Substitutions in a minibinder against an antitoxin helix-turn-helix protein

The starting design is a 63-residue, three-helix minibinder set against the antitoxin Xre-like helix-turn-helix domain-containing protein from Holophagaceae.

Target sequence: MSRSPNTALPVQDDPSALAFRTFLAVAERWGLPVKERLALLGIAKSTYTVWLKRLETGDLRDVDGDKVDRMAYVLGIYELSGSVFPDGVAWTTRANQAPVFRGRRPLDRMLDGRMEDLIETLGYLKTASMGLL

Starting design: MTEDEAIRGFARALFNLAEGRPLSREKVRASIRDFLEFLGEDSEERVDRVLERYERIARERRQ

The predicted pose of the binder on its target:
């Protein structure tokens, strides 16, 4: 039996699905294991697995706004660290003596799991980009 | 366009939205188009659908 005329295929036209796809690319570039991805996203492994399946089938949509915001801040940190520092991909893993990082890696603060931690990390990068550190 | 450039453009649109300072419609549309083209998607209809949803989120977040 030949197939029916094609109706509109499920497409990844949801911004939250595109955000998650972009987050995965960044997580790979930073070499993050799944455990660290979960901490950045603030989700359980089971939720992450469901999101991956839905992304692969084109069904991921309407991700919670607070999780999309977390992804957006992580992506902003990626974007801005690459602009500000020659070794931007490595910057998150180098211990940083600034008060906001207390001698830990910026990634360690990001992995502490609160939205404030992502906001403060991005704030440091914004200040650095203006030459005010 | 490289993968990195596409990621960065869309990343900028998303984090400005999250901060409550969305980029102009024109800038967001261009970022969406570039990212979708990188992904192998070149339909202006899809660009428009993504843009409409982005703008809906932006409206819902106005304080």
């Amino acid at each position: 039996m030949s197939r029916s005329p094609n109706t509109a295929l499920p497409v990844q036209d949801d911004p939250s699905a595109l955000a998650f796809r972009t987050f995965l690319a960044v997580a790979e570039r930073w070499g993050l294991p799944v455990k660290e991805r979960l901490a950045l996203l603030g989700i359980a492994k089971s939720t992450y697995t469901v999101w991956l399946k839905r992304l692969e089938t084109g069904d991921l949509r309407d991700v919670d706004g607070d999780k999309v915001d977390r992804m957006a801040y992580v992506l902003g940190i990626y974007e801005l660290s690459g602009s500000v520092f020659p070794d931007g991909v490595a910057w998150t893993t180098r211990a940083n003596q600034a008060p906001v990082f207390r001698g830990r890696r910026p990634l360690d603060r990001m992995l502490d799991g609160r939205m404030e931690d992502l906001i403060e990390t991005l704030g440091y990068l914004k200040t650095a980009s203006m030459g005010l550190l | 366009m490289t993968e990195d450039e596409a990621i960065r453009g869309f990343a900028r649109a998303l984090f400005n939205l999250a901060e409550g300072r969305p980029l102009s419609r024109e800038k967001v549309r261009a970022s969406i188009r570039d990212f979708l083209e990188f992904l192998g998607e070149d339909s202006e209809e899809r660009v428009d659908r993504v843009l409409e949803r982005y703008e809906r989120i932006a409206r819902e977040r106005r304080q």

The binder's first helix lies across the target's helices, with Ile7, Phe10, Ala11, Leu14 and Phe15 facing them and salt bridges to target Arg29, Glu79 and Lys126. Its second helix covers target Leu18, Arg21 and Thr22, and its third follows the target from Val11 to Pro15. All structures and changes in binding are computed predictions, unconfirmed by measurement. Each step alters the best binder so far, called the template.

What happens with serine in place of Ala11 and phenylalanine in place of Leu39?

Predicted binding is greatly improved, and both enter the template. Ser11 rests on target Leu75 as alanine does, while Phe39 keeps leucine's contact with target Arg21 and adds a backbone hydrogen bond to it. That bond may steady the second helix, but neither substitution can be credited alone.

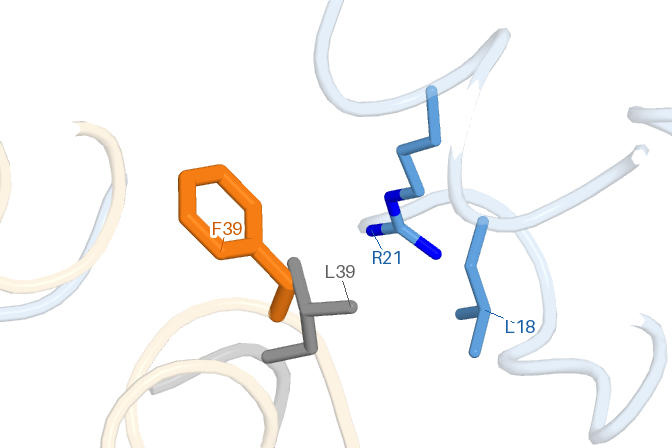
Phenylalanine in place of Leu39 near target Leu18 and Arg21, with the old side chain gray, the new one orange and target residues blue. Each close-up shows one of several predicted models, with close polar atoms joined by dashes; a bond that most other predictions lack is treated as absent in the text.

How does alanine in place of Val50 fare?

It is disfavored by the calculation, so valine stays. Valine touches target Asp13 and Leu18, whereas the shorter alanine reaches only Asp13. Losing that nonpolar contact with Leu18 may be the cost in this template.

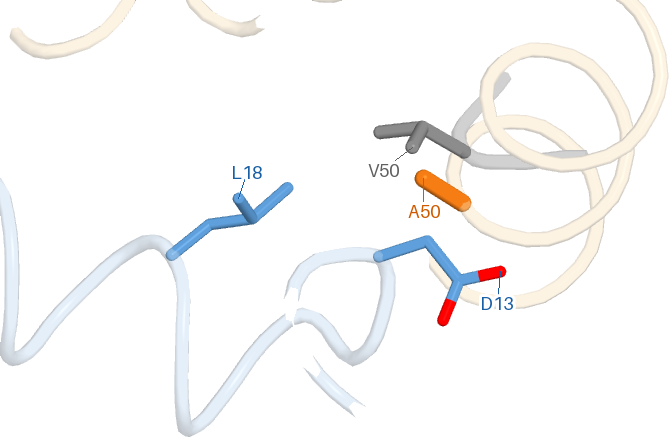
Alanine in place of Val50, beside target Asp13 and Leu18.

What about leucine in place of Glu41 with threonine in place of Arg46?

The pair is predicted to be very damaging and is dropped. Leu41 settles against target Val11, which glutamate only grazes, while position 46 shifts from target Val11 to Asp13. Binder Ile7 also loses target Arg29, but the contacts do not clearly explain so large a loss.

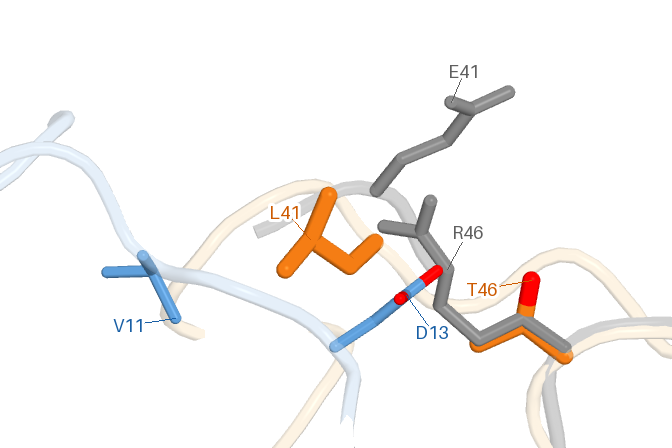
Leucine in place of Glu41 and threonine in place of Arg46 near target Val11 and Asp13, with the old binder overlaid on the new pose.

And if leucine in place of Glu41 comes with phenylalanine in place of Leu14?

Predicted binding is sharply reduced, and the template stands. Phe14 keeps target Ala19 and trades target Leu75 for Pro15, Val68 and Ala72, while Leu41 finds no stable partner. Leu41 is common to this loss and the previous one, which casts suspicion on it without proving it responsible.

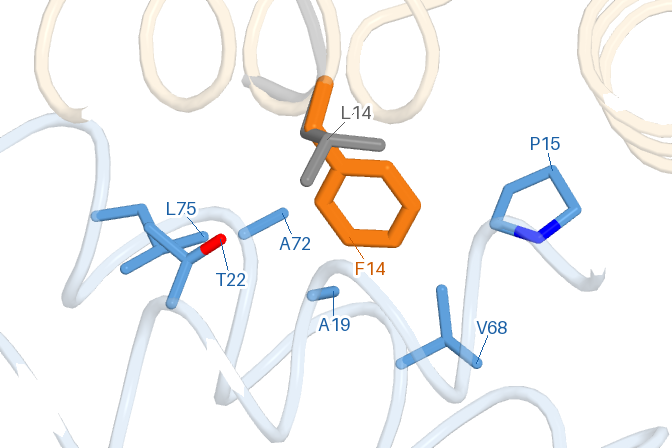
Phenylalanine in place of Leu14, among target Pro15, Ala19, Val68, Ala72 and Leu75.

What does histidine in place of Phe15 do?

Predicted binding is essentially unchanged, and phenylalanine stays. Histidine remains over target Gly76 but gives up target Tyr73, Leu122 and Lys126. Its polar ring forms a hydrogen bond to target Glu79, which may offset the lost packing.

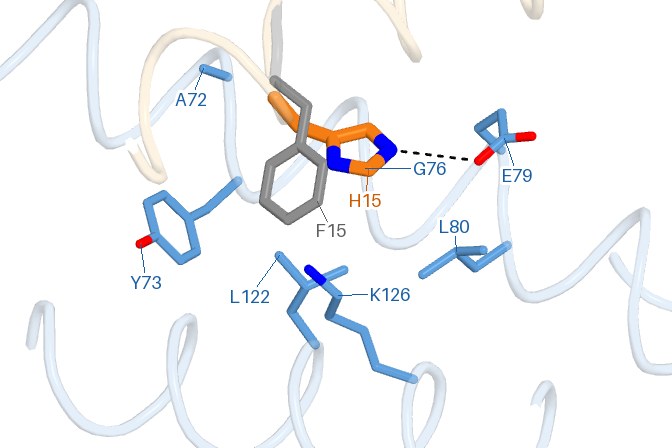
Histidine in place of Phe15, near target Tyr73, Gly76, Glu79, Leu122 and Lys126.

What comes of methionine in place of Phe10 and serine in place of Phe15?

This step is favored by the calculation and becomes the template. Flexible Met10 touches target Thr22 as well as Leu18, the ring's partner. Ser15 only skims the surface that phenylalanine covers, while binder Arg8 gains a salt bridge to target Glu79 and a hydrogen bond to target Ser83. These gains seem to outweigh the lost packing.

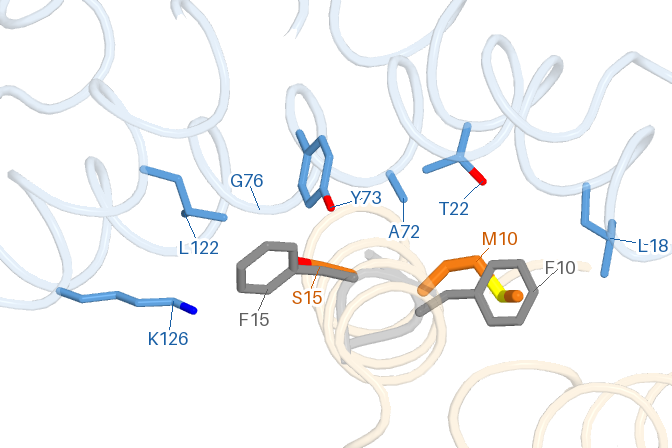
Methionine in place of Phe10 and serine in place of Phe15, with target Leu18, Thr22, Tyr73 and Gly76.

How do arginine in place of Gly9 and glutamate in place of Arg46 fare?

They are expected to hurt badly and are discarded. Position 9 has no lasting target contact either way. In this template Arg46 hydrogen-bonds to target Gln12 and pairs with target Asp13; glutamate loses both and may be repelled by the aspartate. Binder Arg8 also loses its new links to target Glu79 and Ser83.

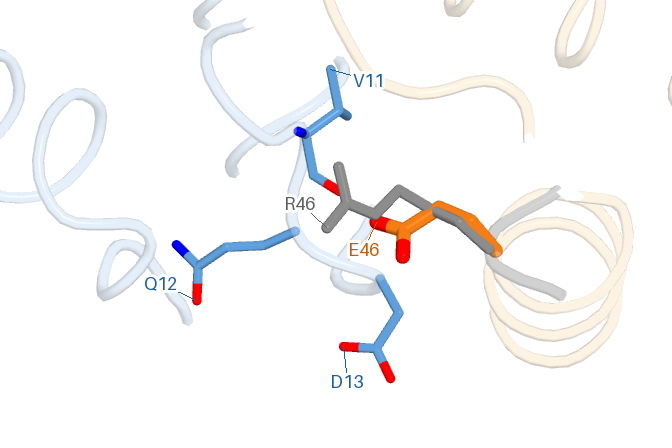
Glutamate in place of Arg46, beside target Val11, Gln12 and Asp13.

What about glutamate in place of Asp4?

It is predicted to be tolerated, with no gain, so aspartate stays. Either acid forms a salt bridge with target Arg29 and a hydrogen bond to target Tyr78, suggesting that the carboxylate matters more than its reach.

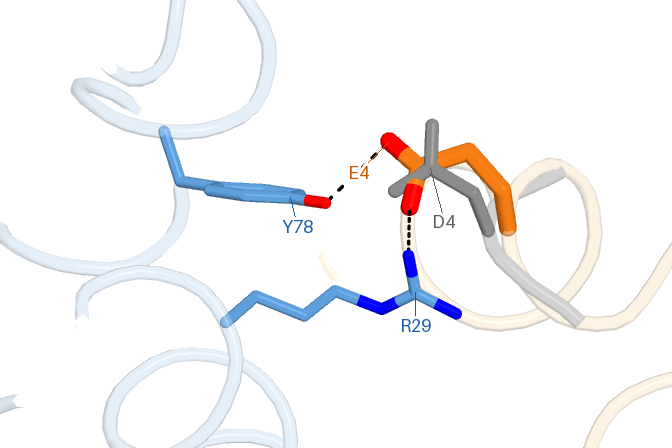
Glutamate in place of Asp4, with target Arg29 and Tyr78.

What happens with valine in place of Ser15 and threonine in place of Arg46?

The pair is predicted to be advantageous, and both are carried forward. Valine lies against target Ala72 and Gly76, small residues that serine hardly reaches and that leave room for a nonpolar group. Thr46 exchanges arginine's polar bonds for contact with target Val11. Better packing at position 15 is a plausible cause, though this step does not isolate it.

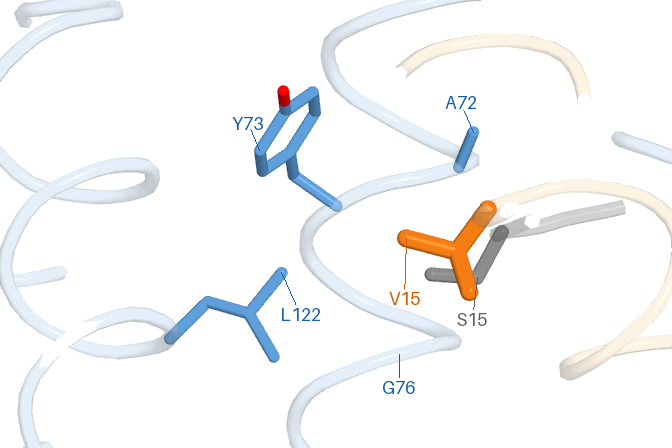
Valine in place of Ser15, near target Ala72, Tyr73, Gly76 and Leu122.

What does restoring phenylalanine in place of Met10 do?

Predicted binding is reduced, so methionine stays. The ring keeps target Leu18 but loses target Thr22, which suggests that a pliable chain fits this spot better than a rigid one.

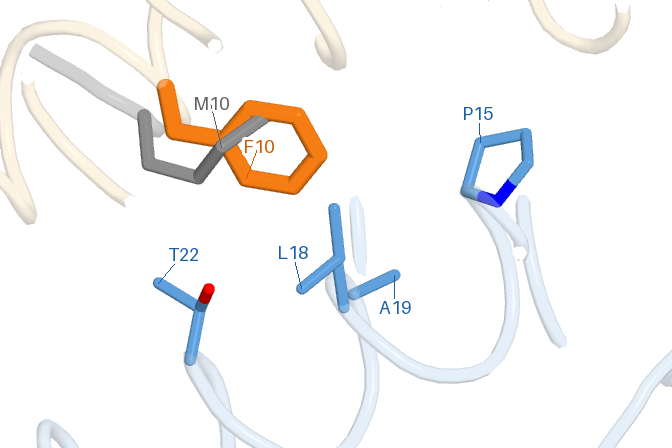
Phenylalanine in place of Met10, beside target Leu18 and Thr22.

What follows from glycine in place of Ile7 and tyrosine in place of Arg49?

The step is strongly disfavored by the calculation and is set aside. In the template, Ile7 nestles against target Ala25, Arg29 and Tyr78, and Arg49 forms a salt bridge with target Asp13. The variant cannot be placed reliably, so its contacts are unknown. Glycine removes a side chain and may loosen the helix, while tyrosine removes a charge.

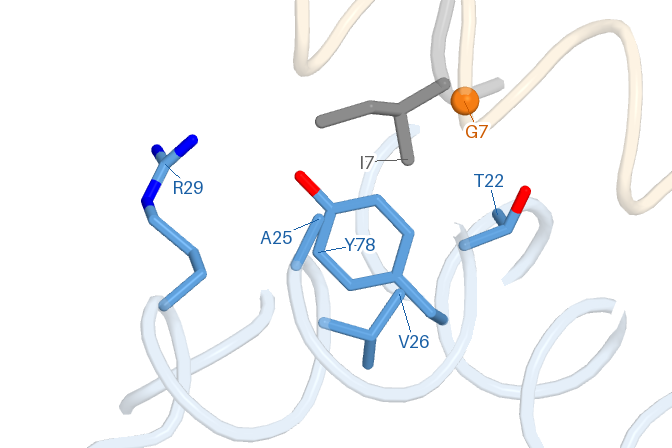
Glycine in place of Ile7, with target Ala25, Arg29 and Tyr78.

How does phenylalanine in place of Val15 compare?

Predicted binding is about the same, and valine stays. The ring keeps target Gly76 and exchanges target Ala72 for Tyr73, Leu122 and Lys126. Broader coverage apparently adds little over valine's compact fit.

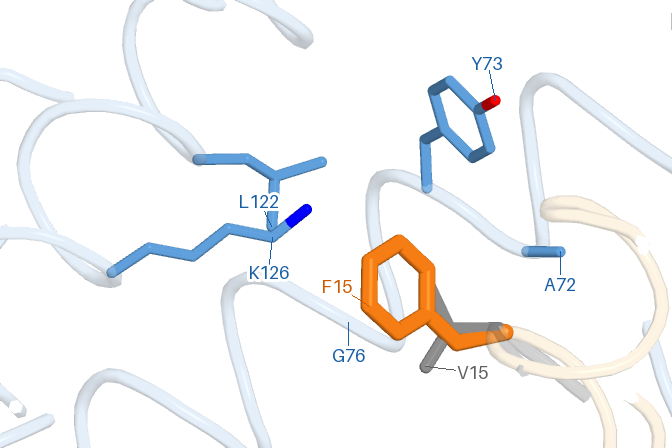
Phenylalanine in place of Val15, among target Ala72, Tyr73, Gly76, Leu122 and Lys126.

What about valine in place of Ser11 with glutamate in place of the binder's Arg21?

They are expected to hurt, and neither is kept. Glu21 removes a like charge near target Lys126 but finds no partner. Val11 retains target Leu75 and adds Glu79, yet binder Asp4 loses its hydrogen bond to target Tyr78 and binder Ile7 leaves target Ala25. The branched valine may nudge the first helix out of position.

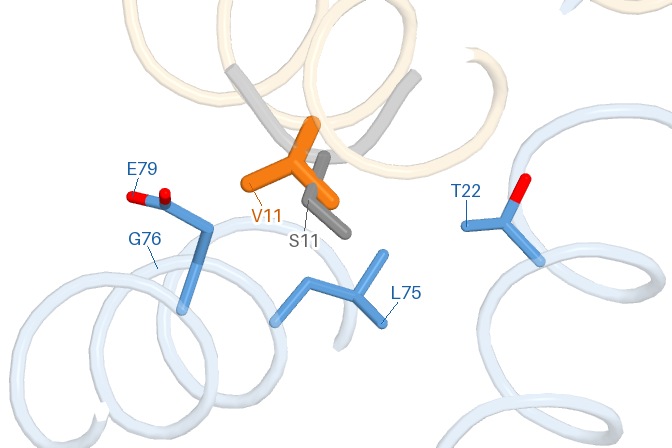
Valine in place of Ser11, near target Leu75 and Glu79.

What does arginine in place of Val50 bring?

It is predicted to be damaging and is not adopted. Arginine keeps target Leu18 but loses target Asp13, despite their opposite charges. Binder Arg53 also loses its packing and backbone hydrogen bond with that aspartate, so the long side chain may crowd the site.

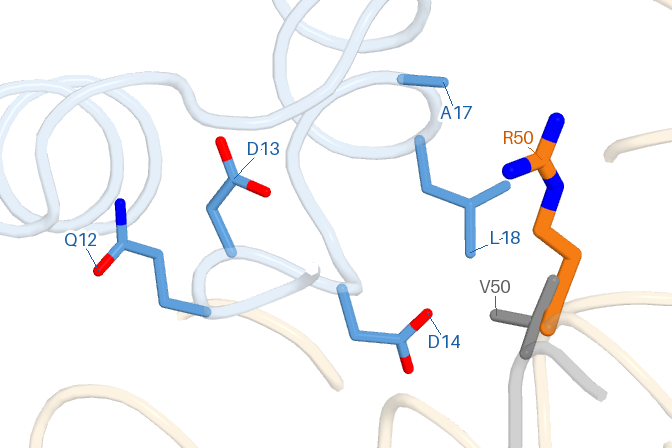
Arginine in place of Val50, beside target Asp13, Asp14 and Leu18.

How does phenylalanine in place of Leu14 fare alone?

It is predicted to be tolerated without benefit, so leucine stays. Leucine here touches target Ala19, and the ring adds target Pro15, Leu18, Ala72 and Leu75 to no evident effect. This points further toward Leu41 in the earlier pairing, although the template has since changed.

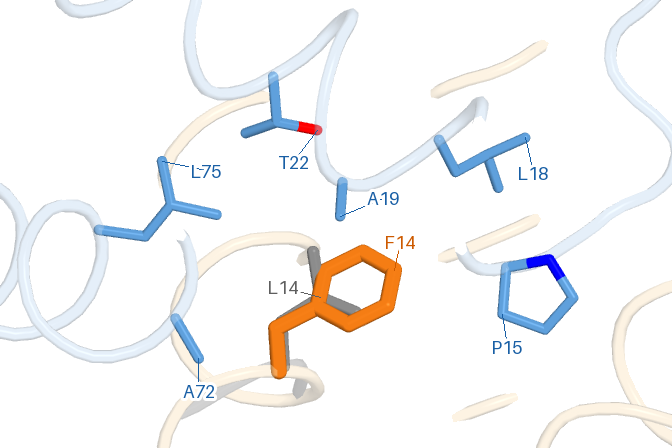
Phenylalanine in place of Leu14, with target Pro15, Leu18, Ala19, Ala72 and Leu75.

What comes of glutamate in place of Ile7 and glutamine in place of Arg49?

Predicted binding is greatly reduced, and the template stands. Glu7 pairs with target Arg29 but lacks isoleucine's contact with target Tyr78, and binder Glu3 loses its own bridge to that arginine. Neutral Gln49 forfeits the salt bridge to target Asp13. A charge in a largely nonpolar site, the lost bridges, or both may be responsible.

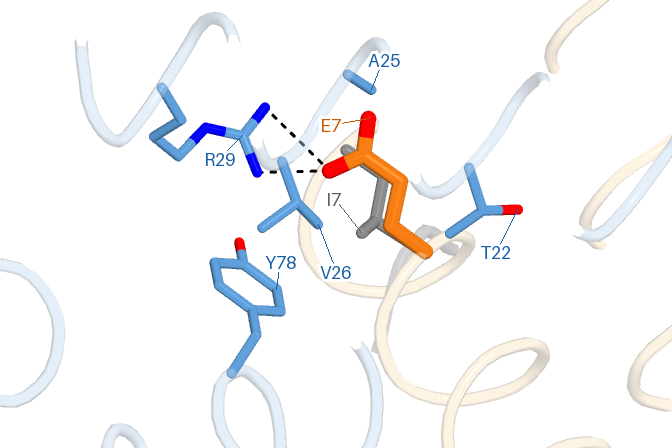
Glutamate in place of Ile7, near target Thr22, Ala25, Arg29 and Tyr78.

What does alanine in place of Val50 do in the present template?

It is expected to help, and it is kept. Alanine again holds target Asp13 and loses target Leu18, but now binder Leu14 picks up Leu18, while binder Leu36 and Phe39 engage target Gln12, the latter through a backbone hydrogen bond. With positions 10, 15 and 46 changed since the earlier attempt, a smaller side chain may let the target's loop settle differently.

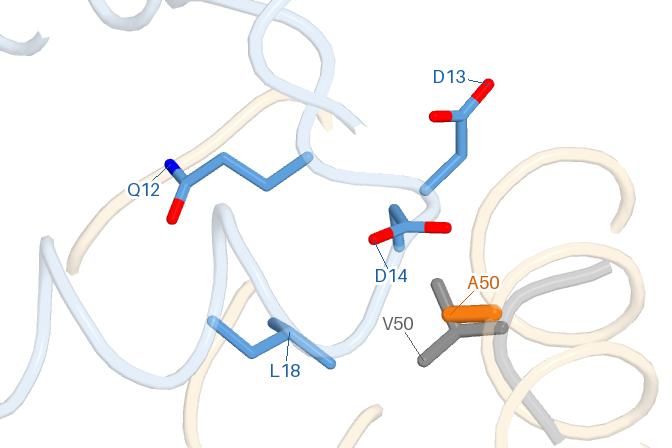
Alanine in place of Val50, beside target Gln12, Asp13, Asp14 and Leu18.

This design is the best overall, with predicted binding greatly improved over the start and a confidently modelled interface. It carries Met10, Ser11, Val15, Phe39, Thr46 and Ala50.

Final design: MTEDEAIRGMSRALVNLAEGRPLSREKVRASIRDFLEFFGEDSEETVDRALERYERIARERRQ

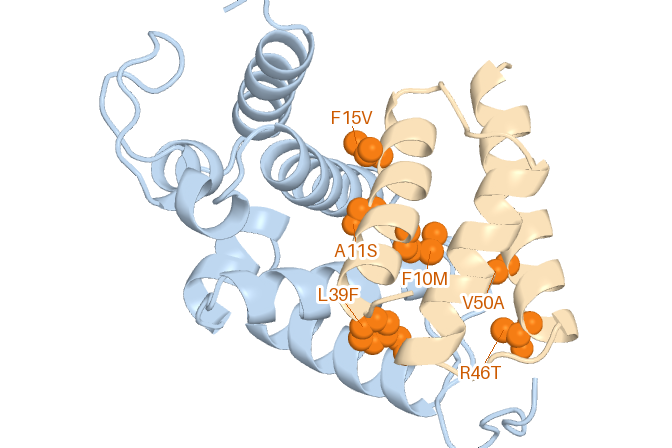
The whole final complex, with the target pale blue, the binder pale orange and side chains that differ from the start as orange spheres.

The predictions favor a largely nonpolar face on the binder's first helix: isoleucine at 7 against target Ala25 and Tyr78, methionine at 10 across target Leu18 and Thr22, a small residue at 11 on target Leu75, leucine or phenylalanine at 14, and valine or phenylalanine at 15 over target Gly76. Binder Phe35 and Phe39 extend the packing around target Arg21. Complementary charges border this core in the favored designs, with binder acids at 3 and 4 meeting target Arg29, arginines at 8 and 12 meeting target Glu79, and arginines at 49 and 53 meeting target Asp13.

At binder position 50 the predictions disfavor arginine and favor valine or alanine, depending on the surrounding sequence. On the evidence of paired substitutions only, they also advise against replacing Ile7 and Arg49 together, and against leucine at 41, glutamate at 46 with arginine at 9, and valine at 11 with glutamate at 21.